Mutating a minibinder against riboflavin kinase

The target is riboflavin kinase from Alphaproteobacteria: MKGEKLVGRLATGIGLGKTFTRLDWSRRQFIGRVGIDPYPGTINVIVDDPESMQVWVRLKQTDGIYMDNPNNGPLECDARCWLVTIKARTADPIKGAIVFPLVDGYPPAQVEVIASISVRNAVGIEDGDSVTLVLED

The starting minibinder is: SEIEIFLKLLKLIIDANENEDNIEEAKEFVKSQGLTKESVEEILVEGVNHPEFDGLSEEEKKRLKYLTNVAKLFFAVYIFP

Computed backbone of the complex, before any changes:
């Protein structure tokens, strides 16, 4: 799916992936497996375009980079990641990754993204602004 | 009741996610009810499966489970570090 795009709008919302960026076990796997030392938190990109939604549905069925939660229990979950290039307006592209918690009821149009810097601060984007995620390998 | 505490825990997470200043309200509630990390997790597991929710649509049950998973991690990270 390299080169395919997810286009959506930045939003503030309830995200399970942002909590992973604050946990030692998941941060170690972000660094070791994904190659990103995450800035704490995620950005939420809400996909509102049918073409992008088809891409997202197909992507979620691929293996990606797997993250293993070492904890067990009924409220614990693993995650999958996919490398992306984050593009917004005229700013320089930013390396990032989609983080998808493997949990029932995850909002179908929500895409949580990590990067090594604060994307909001670096690009100066706000809620409602358009964001493009270009799929890498 | 435990179902009322469950619903309050979910509301506290929604509020704290909107504004970090509301994290203090979650801390105060936990203290006022004498809750521990273990009792919060038990309340969340039992609450999400409570029979009062059997009438919810399939979509509503999935959303409830998602919010409950978010709540579990929020309390573990921000309230009971």
């Amino acid at each position: 799916m390299k080169g395919e795009k997810l286009v959506g709008r930045l939003a503030t919302g309830i995200g399970l992936g942002k909590t992973f960026t604050r946990l030692d076990w998941s941060r170690r796997q972000f660094i070791g497996r994904v190659g990103i030392d995450p800035y704490p938190g995620t950005i939420n990109v809400i996909v509102d375009d049918p073409e992008s939604m088809q891409v997202w549905v197909r992507l979620k069925q691929t293996d990606g980079i797997y993250m293993d939660n070492p904890n067990n229990g009924p409220l614990e979950c693993d995650a999958r990641c996919w490398l992306v290039t984050i593009k917004a307006r005229t700013a320089d592209p930013i390396k990032g990754a989609i983080v998808f918690p493997l949990v029932d009821g995850y909002p179908p149009a929500q895409v949580e993204v990590i990067a090594s810097i604060s994307v909001r601060n670096a690009v100066g984007i706000e809620d409602g602004d358009s964001v493009t995620l270009v799929l890498e390998d | 009741s435990e179902i009322e505490i469950f619903l309050k825990l979910l509301k506290l997470i929604i509020d704290a996610n909107e504004n970090e200043d509301n994290i203090e309200e979650a801390k105060e509630f936990v203290k006022s009810q004498g809750l521990t990390k273990e009792s919060v997790e038990e309340i969340l597991v039992e609450g999400v499966n409570h029979p009062e929710f059997d009438g919810l649509s399939e979509e509503e049950k999935k959303r409830l489970k998602y919010l409950t998973n978010v709540a579990k991690l929020f309390f573990a990270v921000y309230i009971f570090p």

Every structure and outcome here is computed, so a prediction, not an experiment, decides each round.

Is the R63→L + V70→E variant predicted to bind the target more strongly? No, it appears to bind more weakly. Both positions are in the binder's helix 4, where R63 only grazes target G105 and V70 rests on target I14 and L16. The variant cannot be placed reliably on the target. A charge against those greasy side chains is a plausible cause, though the two mutations are not tested separately.

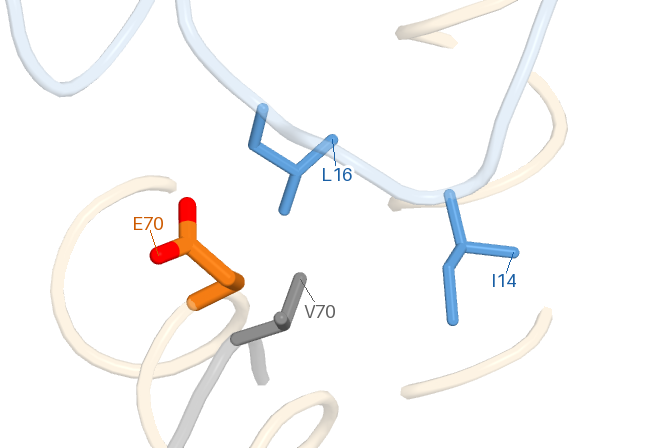
V70→E, with the old side chain in gray, the new one in orange, and target I14 and L16 in blue. Here and below, any dashes link polar atoms that lie close in one sampled model; some don't hold up in repeat predictions, and the text doesn't count them.

True or false: N17→L + K37→E would outperform the parent sequence in binding the target? False, it is predicted to underperform. Binder N17, in helix 1, touches target I14 and hydrogen bonds to target K18 and the G13 backbone, while binder K37, in helix 3, has no stable partner. No convincing complex emerges, perhaps because leucine's side chain cannot make those hydrogen bonds, although the charge reversal may also matter.

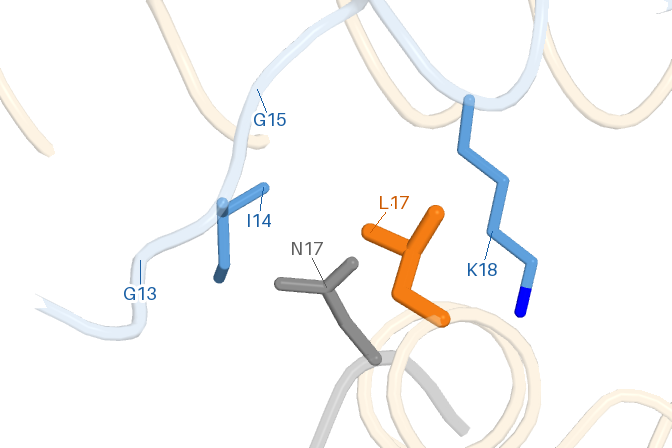
N17→L beside target G13, I14, G15 and K18.

Does V77→H make this a weaker binder? Yes, it is predicted to be weaker. Binder V77, late in helix 4, nestles against T19, R22 and L23 on a target helix. With histidine, the binding mode becomes uncertain, suggesting that a larger, polar ring fits this spot poorly.

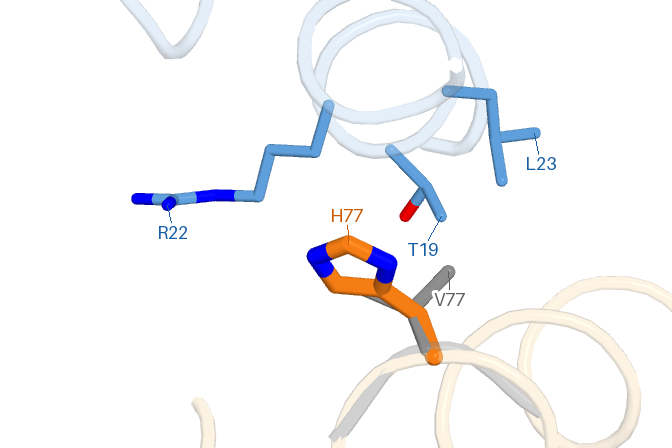
V77→H, laid onto the parent's pose, with target T19, R22 and L23.

Does K62→R represent an improvement in predicted binding? Yes, a large one. In the binder's helix 4, K62 just brushes target D104 and G105. Arginine hydrogen bonds to the target's G105 backbone and lies against G105, P107 and P108, so its broad, flat tip seems to suit this loop. Other contacts rearrange too, including a new salt bridge from binder E20 to target K18. This variant becomes the parent sequence.

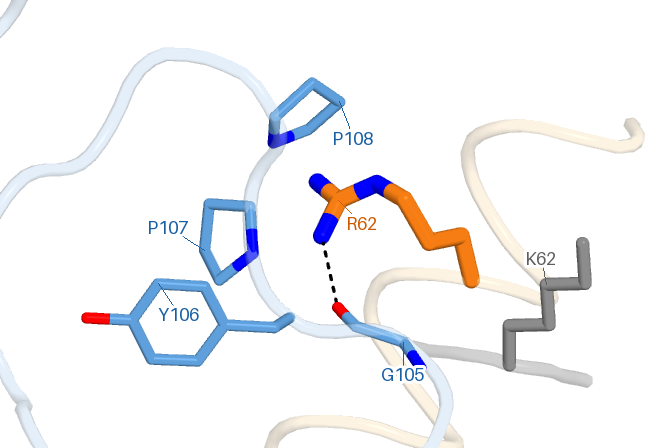
K62→R with target G105, Y106, P107 and P108.

Will the target be bound less tightly after N17→D + N69→F? Yes, far less tightly, the prediction says. Binder D17 hydrogen bonds to the backbone of target I14. In helix 4, F69 trades asparagine's bond to the target's D104 backbone for contact with target L16, L75, E76 and C77. The binder shifts, however, and its R62 loses the hydrogen bond to target G105, which may outweigh the added packing.

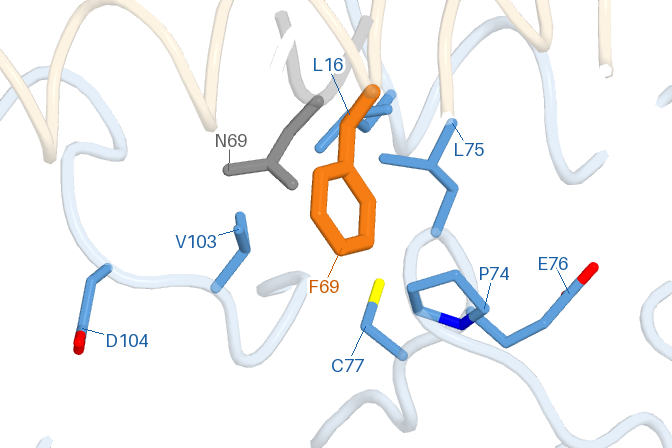
N69→F among target L16, L75, E76, C77, V103 and D104.

Does predicted binding rise after L73→F + A76→R? No, it falls. In helix 4, binder F73 keeps leucine's contacts with target L16, T19, F20 and E76 and also reaches L23. Binder R76 forms a salt bridge with target E76 but gives up alanine's contact with target L75. These mostly favorable-looking changes do not explain the decline.

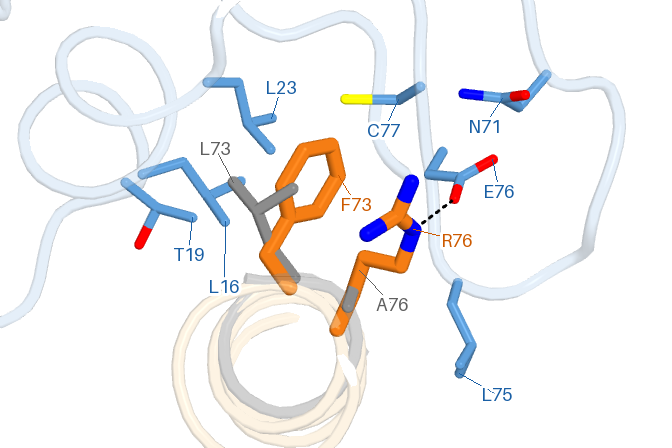
L73→F + A76→R near target L16, T19, L23, L75 and E76.

Is the Y66→W + L67→K variant predicted to bind more strongly? No, it appears to bind much more weakly. Binder Y66, in helix 4, hydrogen bonds to target Q110 and the backbone of target I14 and L16. Tryptophan covers similar ground without those bonds, while K67 sets a charged side chain against target I14. Either could be costly.

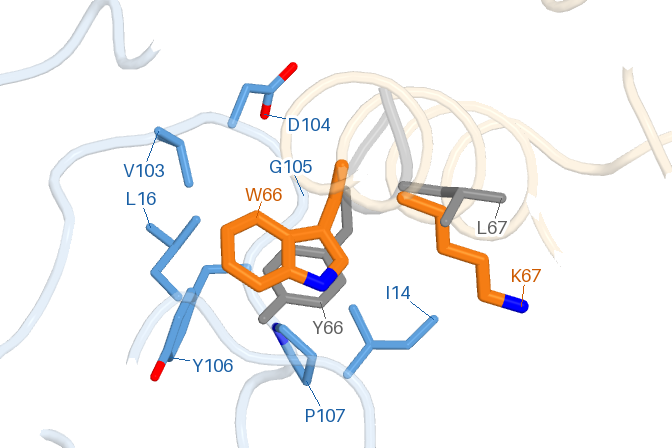
Y66→W + L67→K with target I14, L16 and the loop from V103 to P107.

True or false: K72→W would bind the target better than the parent sequence? False, it is expected to do worse. Binder K72, in helix 4, leans on target L75. Tryptophan keeps that contact and hydrogen bonds to target E76, but binder E20 loses its salt bridge to target K18, and binder R62 its bond to target G105. The local gain seems to cost more elsewhere.

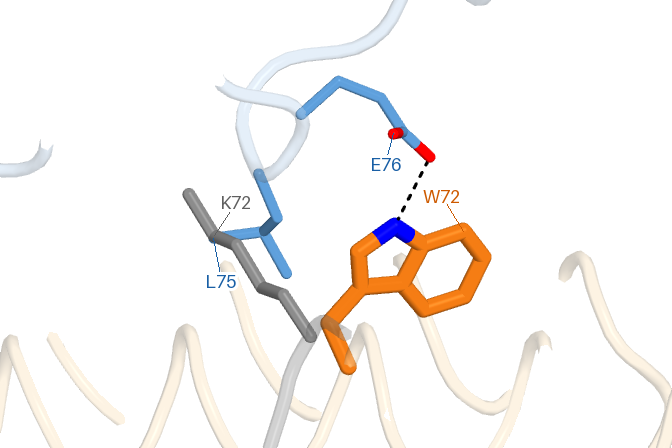
K72→W next to target L75 and E76.

Might N69→F alone make this a weaker binder? Yes, a far weaker one in the prediction. The ring again reaches target L16, E76 and C77, and again the binder's hydrogen bonds to the target's D104 and G105 backbone disappear. In this parent sequence, the extra packing apparently does not repay that loss.

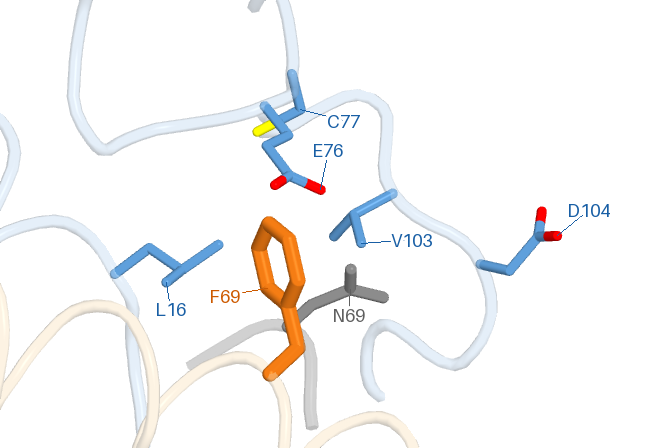
N69→F with target L16, E76, C77, V103 and D104.

Is N17→D + N69→F + L73→F an improvement in modelled binding? Yes, it is. Binder D17 hydrogen bonds to the backbone of target I14, F69 spans target L16, L75, E76, C77 and V103, and F73 covers target L16, T19, F20 and L23.

Only L73→F separates this variant from the pair that lost heavily earlier, yet L73→F also lost when combined with A76→R. The two phenylalanines sit one helical turn apart and may work as a single hydrophobic surface. All three mutations join the parent sequence.

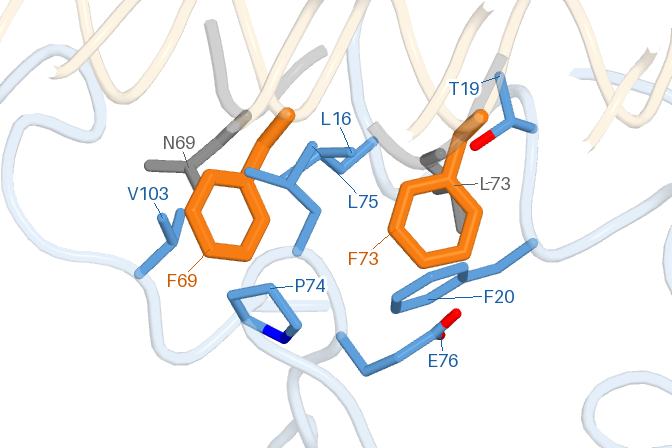
N69→F + L73→F against target L16, T19, F20, L75, E76 and V103.

Will the target be held less tightly after Y66→N? Yes, the predicted grip is far looser. Binder Y66 lies against target L16, V103, G105, Y106 and P107 and hydrogen bonds to Q110. Asparagine is probably too short to fill that space, and the variant finds no dependable position on the target.

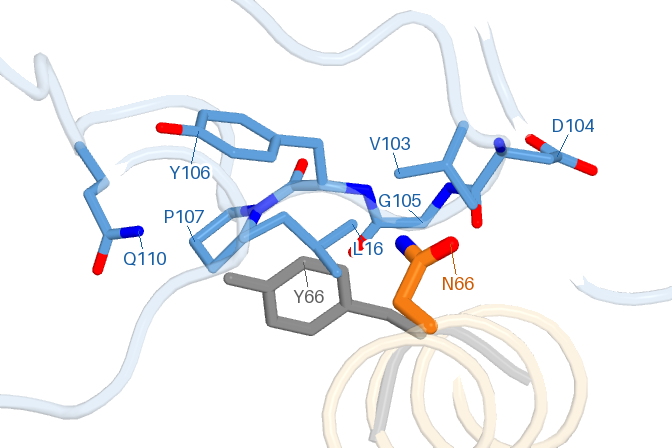
Y66→N, laid onto the parent's pose, with target L16, V103, G105, Y106, P107 and Q110.

Does computed binding rise after I13→A + R62→K + F69→H? No, it falls sharply. Binder A13, in helix 1, loses a faint contact with target I14, and K62 rests on target D104 and G105. Binder H69 hydrogen bonds to the target's L75 backbone but lets go of target L16, E76 and C77. The lost packing is one suspect, and undoing the earlier arginine mutation is another.

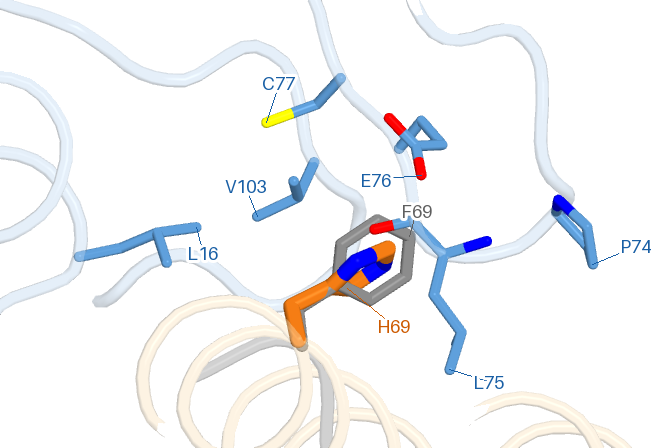
F69→H among target L16, P74, L75, E76, C77 and V103.

Is the I13→A + F75→Y variant predicted to bind more strongly? Yes, it appears to. Neither A13 nor Y75, in the binder's helix 4, touches the target consistently. Elsewhere, binder I14 now meets target I14, binder D17 meets target K18, and binder E20 forms a salt bridge with target R22, while some contacts fade, including binder Y66's bond to target Q110. The benefit looks indirect and cannot be assigned to either mutation. Both are carried forward.

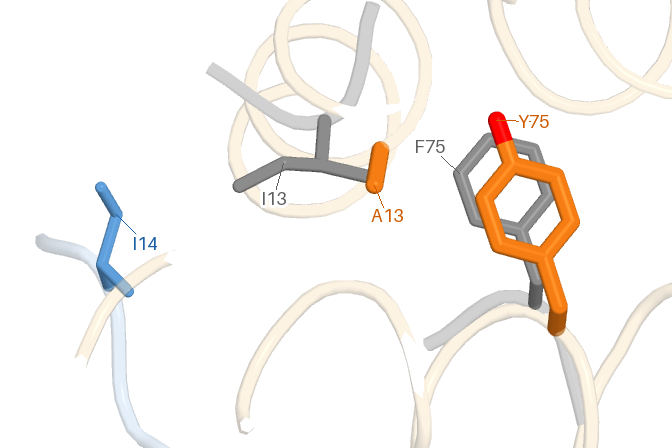
I13→A + F75→Y, shown with target I14.

True or false: F69→V would outperform the parent sequence? False, it is predicted to underperform badly. Binder F69 reaches target L75, E76, C77 and V103, whereas valine retains only V103. Binder V45 also comes away from target P74 and L75. Although binder R62 regains its bond to target G105, valine seems too small to replace the ring here.

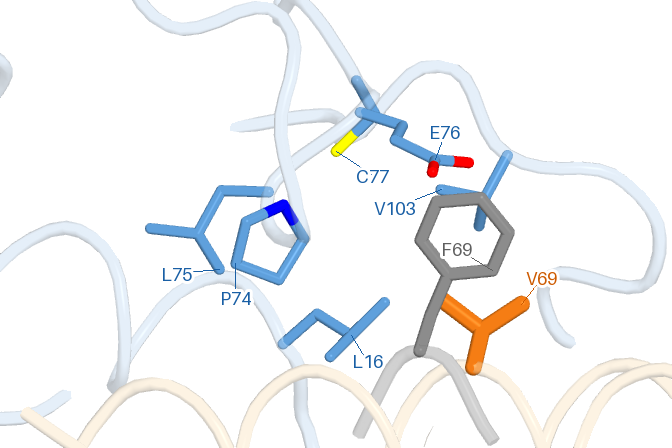
F69→V with target P74, L75, E76, C77 and V103.

Would D17→Y + L67→S + V77→M make this a weaker binder? Yes, it is predicted to be much weaker. In the parent sequence, D17 forms a salt bridge with target K18, L67 skims target I14, and V77 sits against target R22 and L23. The mutations remove that negative charge and reshape both hydrophobic side chains, but with no trustworthy complex to inspect, the cause stays open.

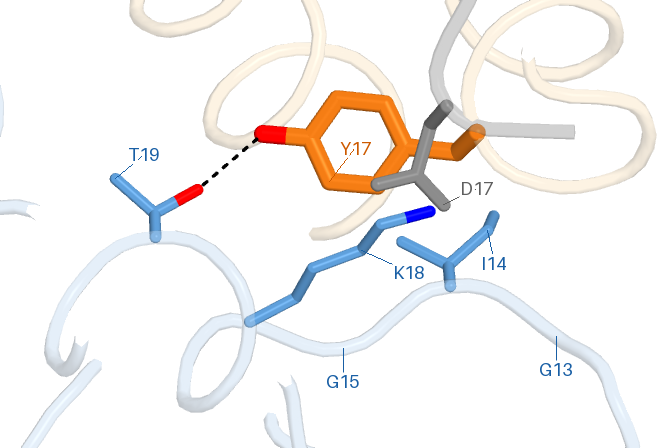
D17→Y beside target G13, I14, G15, K18 and T19.

Does V45→S improve predicted binding? No, it is a large regression. Binder V45 reaches from helix 3 to target P74 and L75, and serine makes no lasting contact with either. Binder T68 also parts from target L75, and binder K72 loses its salt bridge to target E76. This target loop appears to need a nonpolar partner.

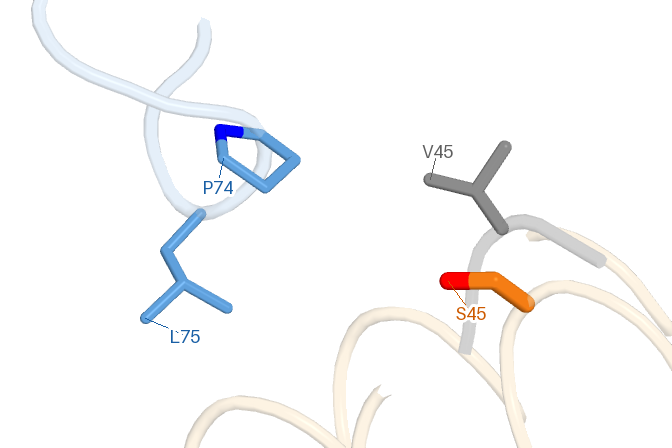
V45→S next to target P74 and L75.

Will the target be bound less tightly after L67→Q + F69→Y + F73→Q? Yes, far less tightly, as modelled. Binder Q67 touches target I14, and Y69 keeps most of phenylalanine's contacts. The clearest change is at binder position 73, where firm packing on target L16, T19, F20, L23 and C77 gives way to glancing contacts. That is a likely cause, though this round does not isolate it.

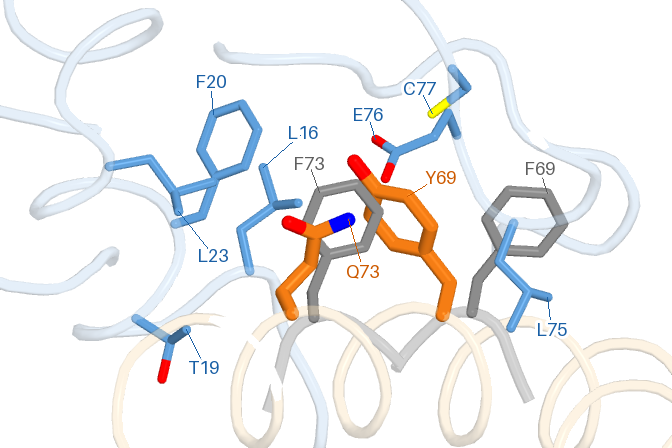
F69→Y + F73→Q with target L16, T19, F20, L23, L75, E76 and C77.

Does predicted binding rise after F73→R? No, it falls steeply. Arginine still touches target T19 and F20 but loses L16, L23 and C77. Binder D17's salt bridge to target K18 and binder Y66's bond to the target's L16 backbone also go. A flexible, charged side chain seems a poor match for this largely hydrophobic patch.

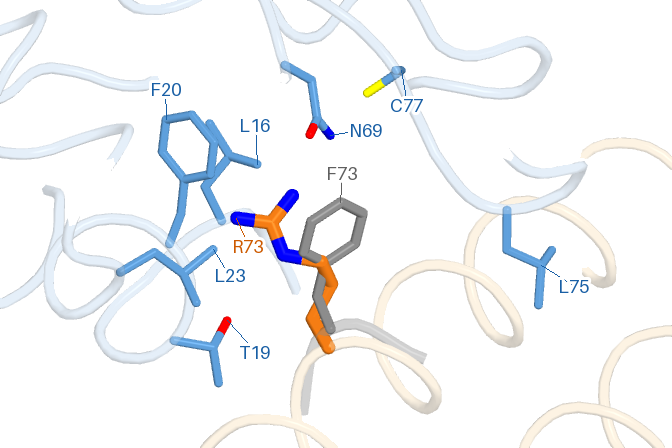
F73→R among target L16, T19, F20, L23 and C77.

The best design overall carries I13→A + N17→D + K62→R + N69→F + L73→F + F75→Y. It has a confidently modelled interface and is predicted to bind far better than the start.

Its sequence is: SEIEIFLKLLKLAIDADENEDNIEEAKEFVKSQGLTKESVEEILVEGVNHPEFDGLSEEEKRRLKYLTFVAKFFYAVYIFP

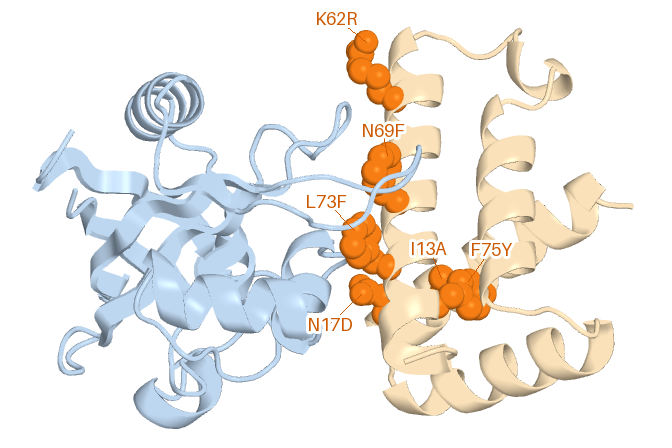
The final complex, with the target in pale blue, the binder in pale orange and the mutated side chains as orange spheres.

For this target, the predictions favor an aromatic, hydrophobic face on the binder's helix 4. Y66 packs along target G105 to P107 and hydrogen bonds to the target's L16 backbone. F69 covers target L75 to C77 and V103, while F73 lies on target L16, T19, F20 and L23. The phenylalanines are best taken together, since introducing F69 without F73 does badly. Around them, the favored side chains are compact and nonpolar: V45 on target P74 and L75, V70 on target I14 and L16, and V77 on target R22 and L23.

At the edges, the predictions prefer arginine to lysine at binder position 62, at least in the starting sequence. The best design also pairs binder D17, E20 and K72 with the opposite charges of target K18, R22 and E76, and carries A13 with Y75 for an apparently indirect gain.

The predictions argue against shrinking binder Y66 or F69, and against putting polar or charged side chains on the target's hydrophobic patches, as V45→S, F73→R and V77→H do. They also caution against added bulk, as in K72→W, that wins a local contact while loosening others.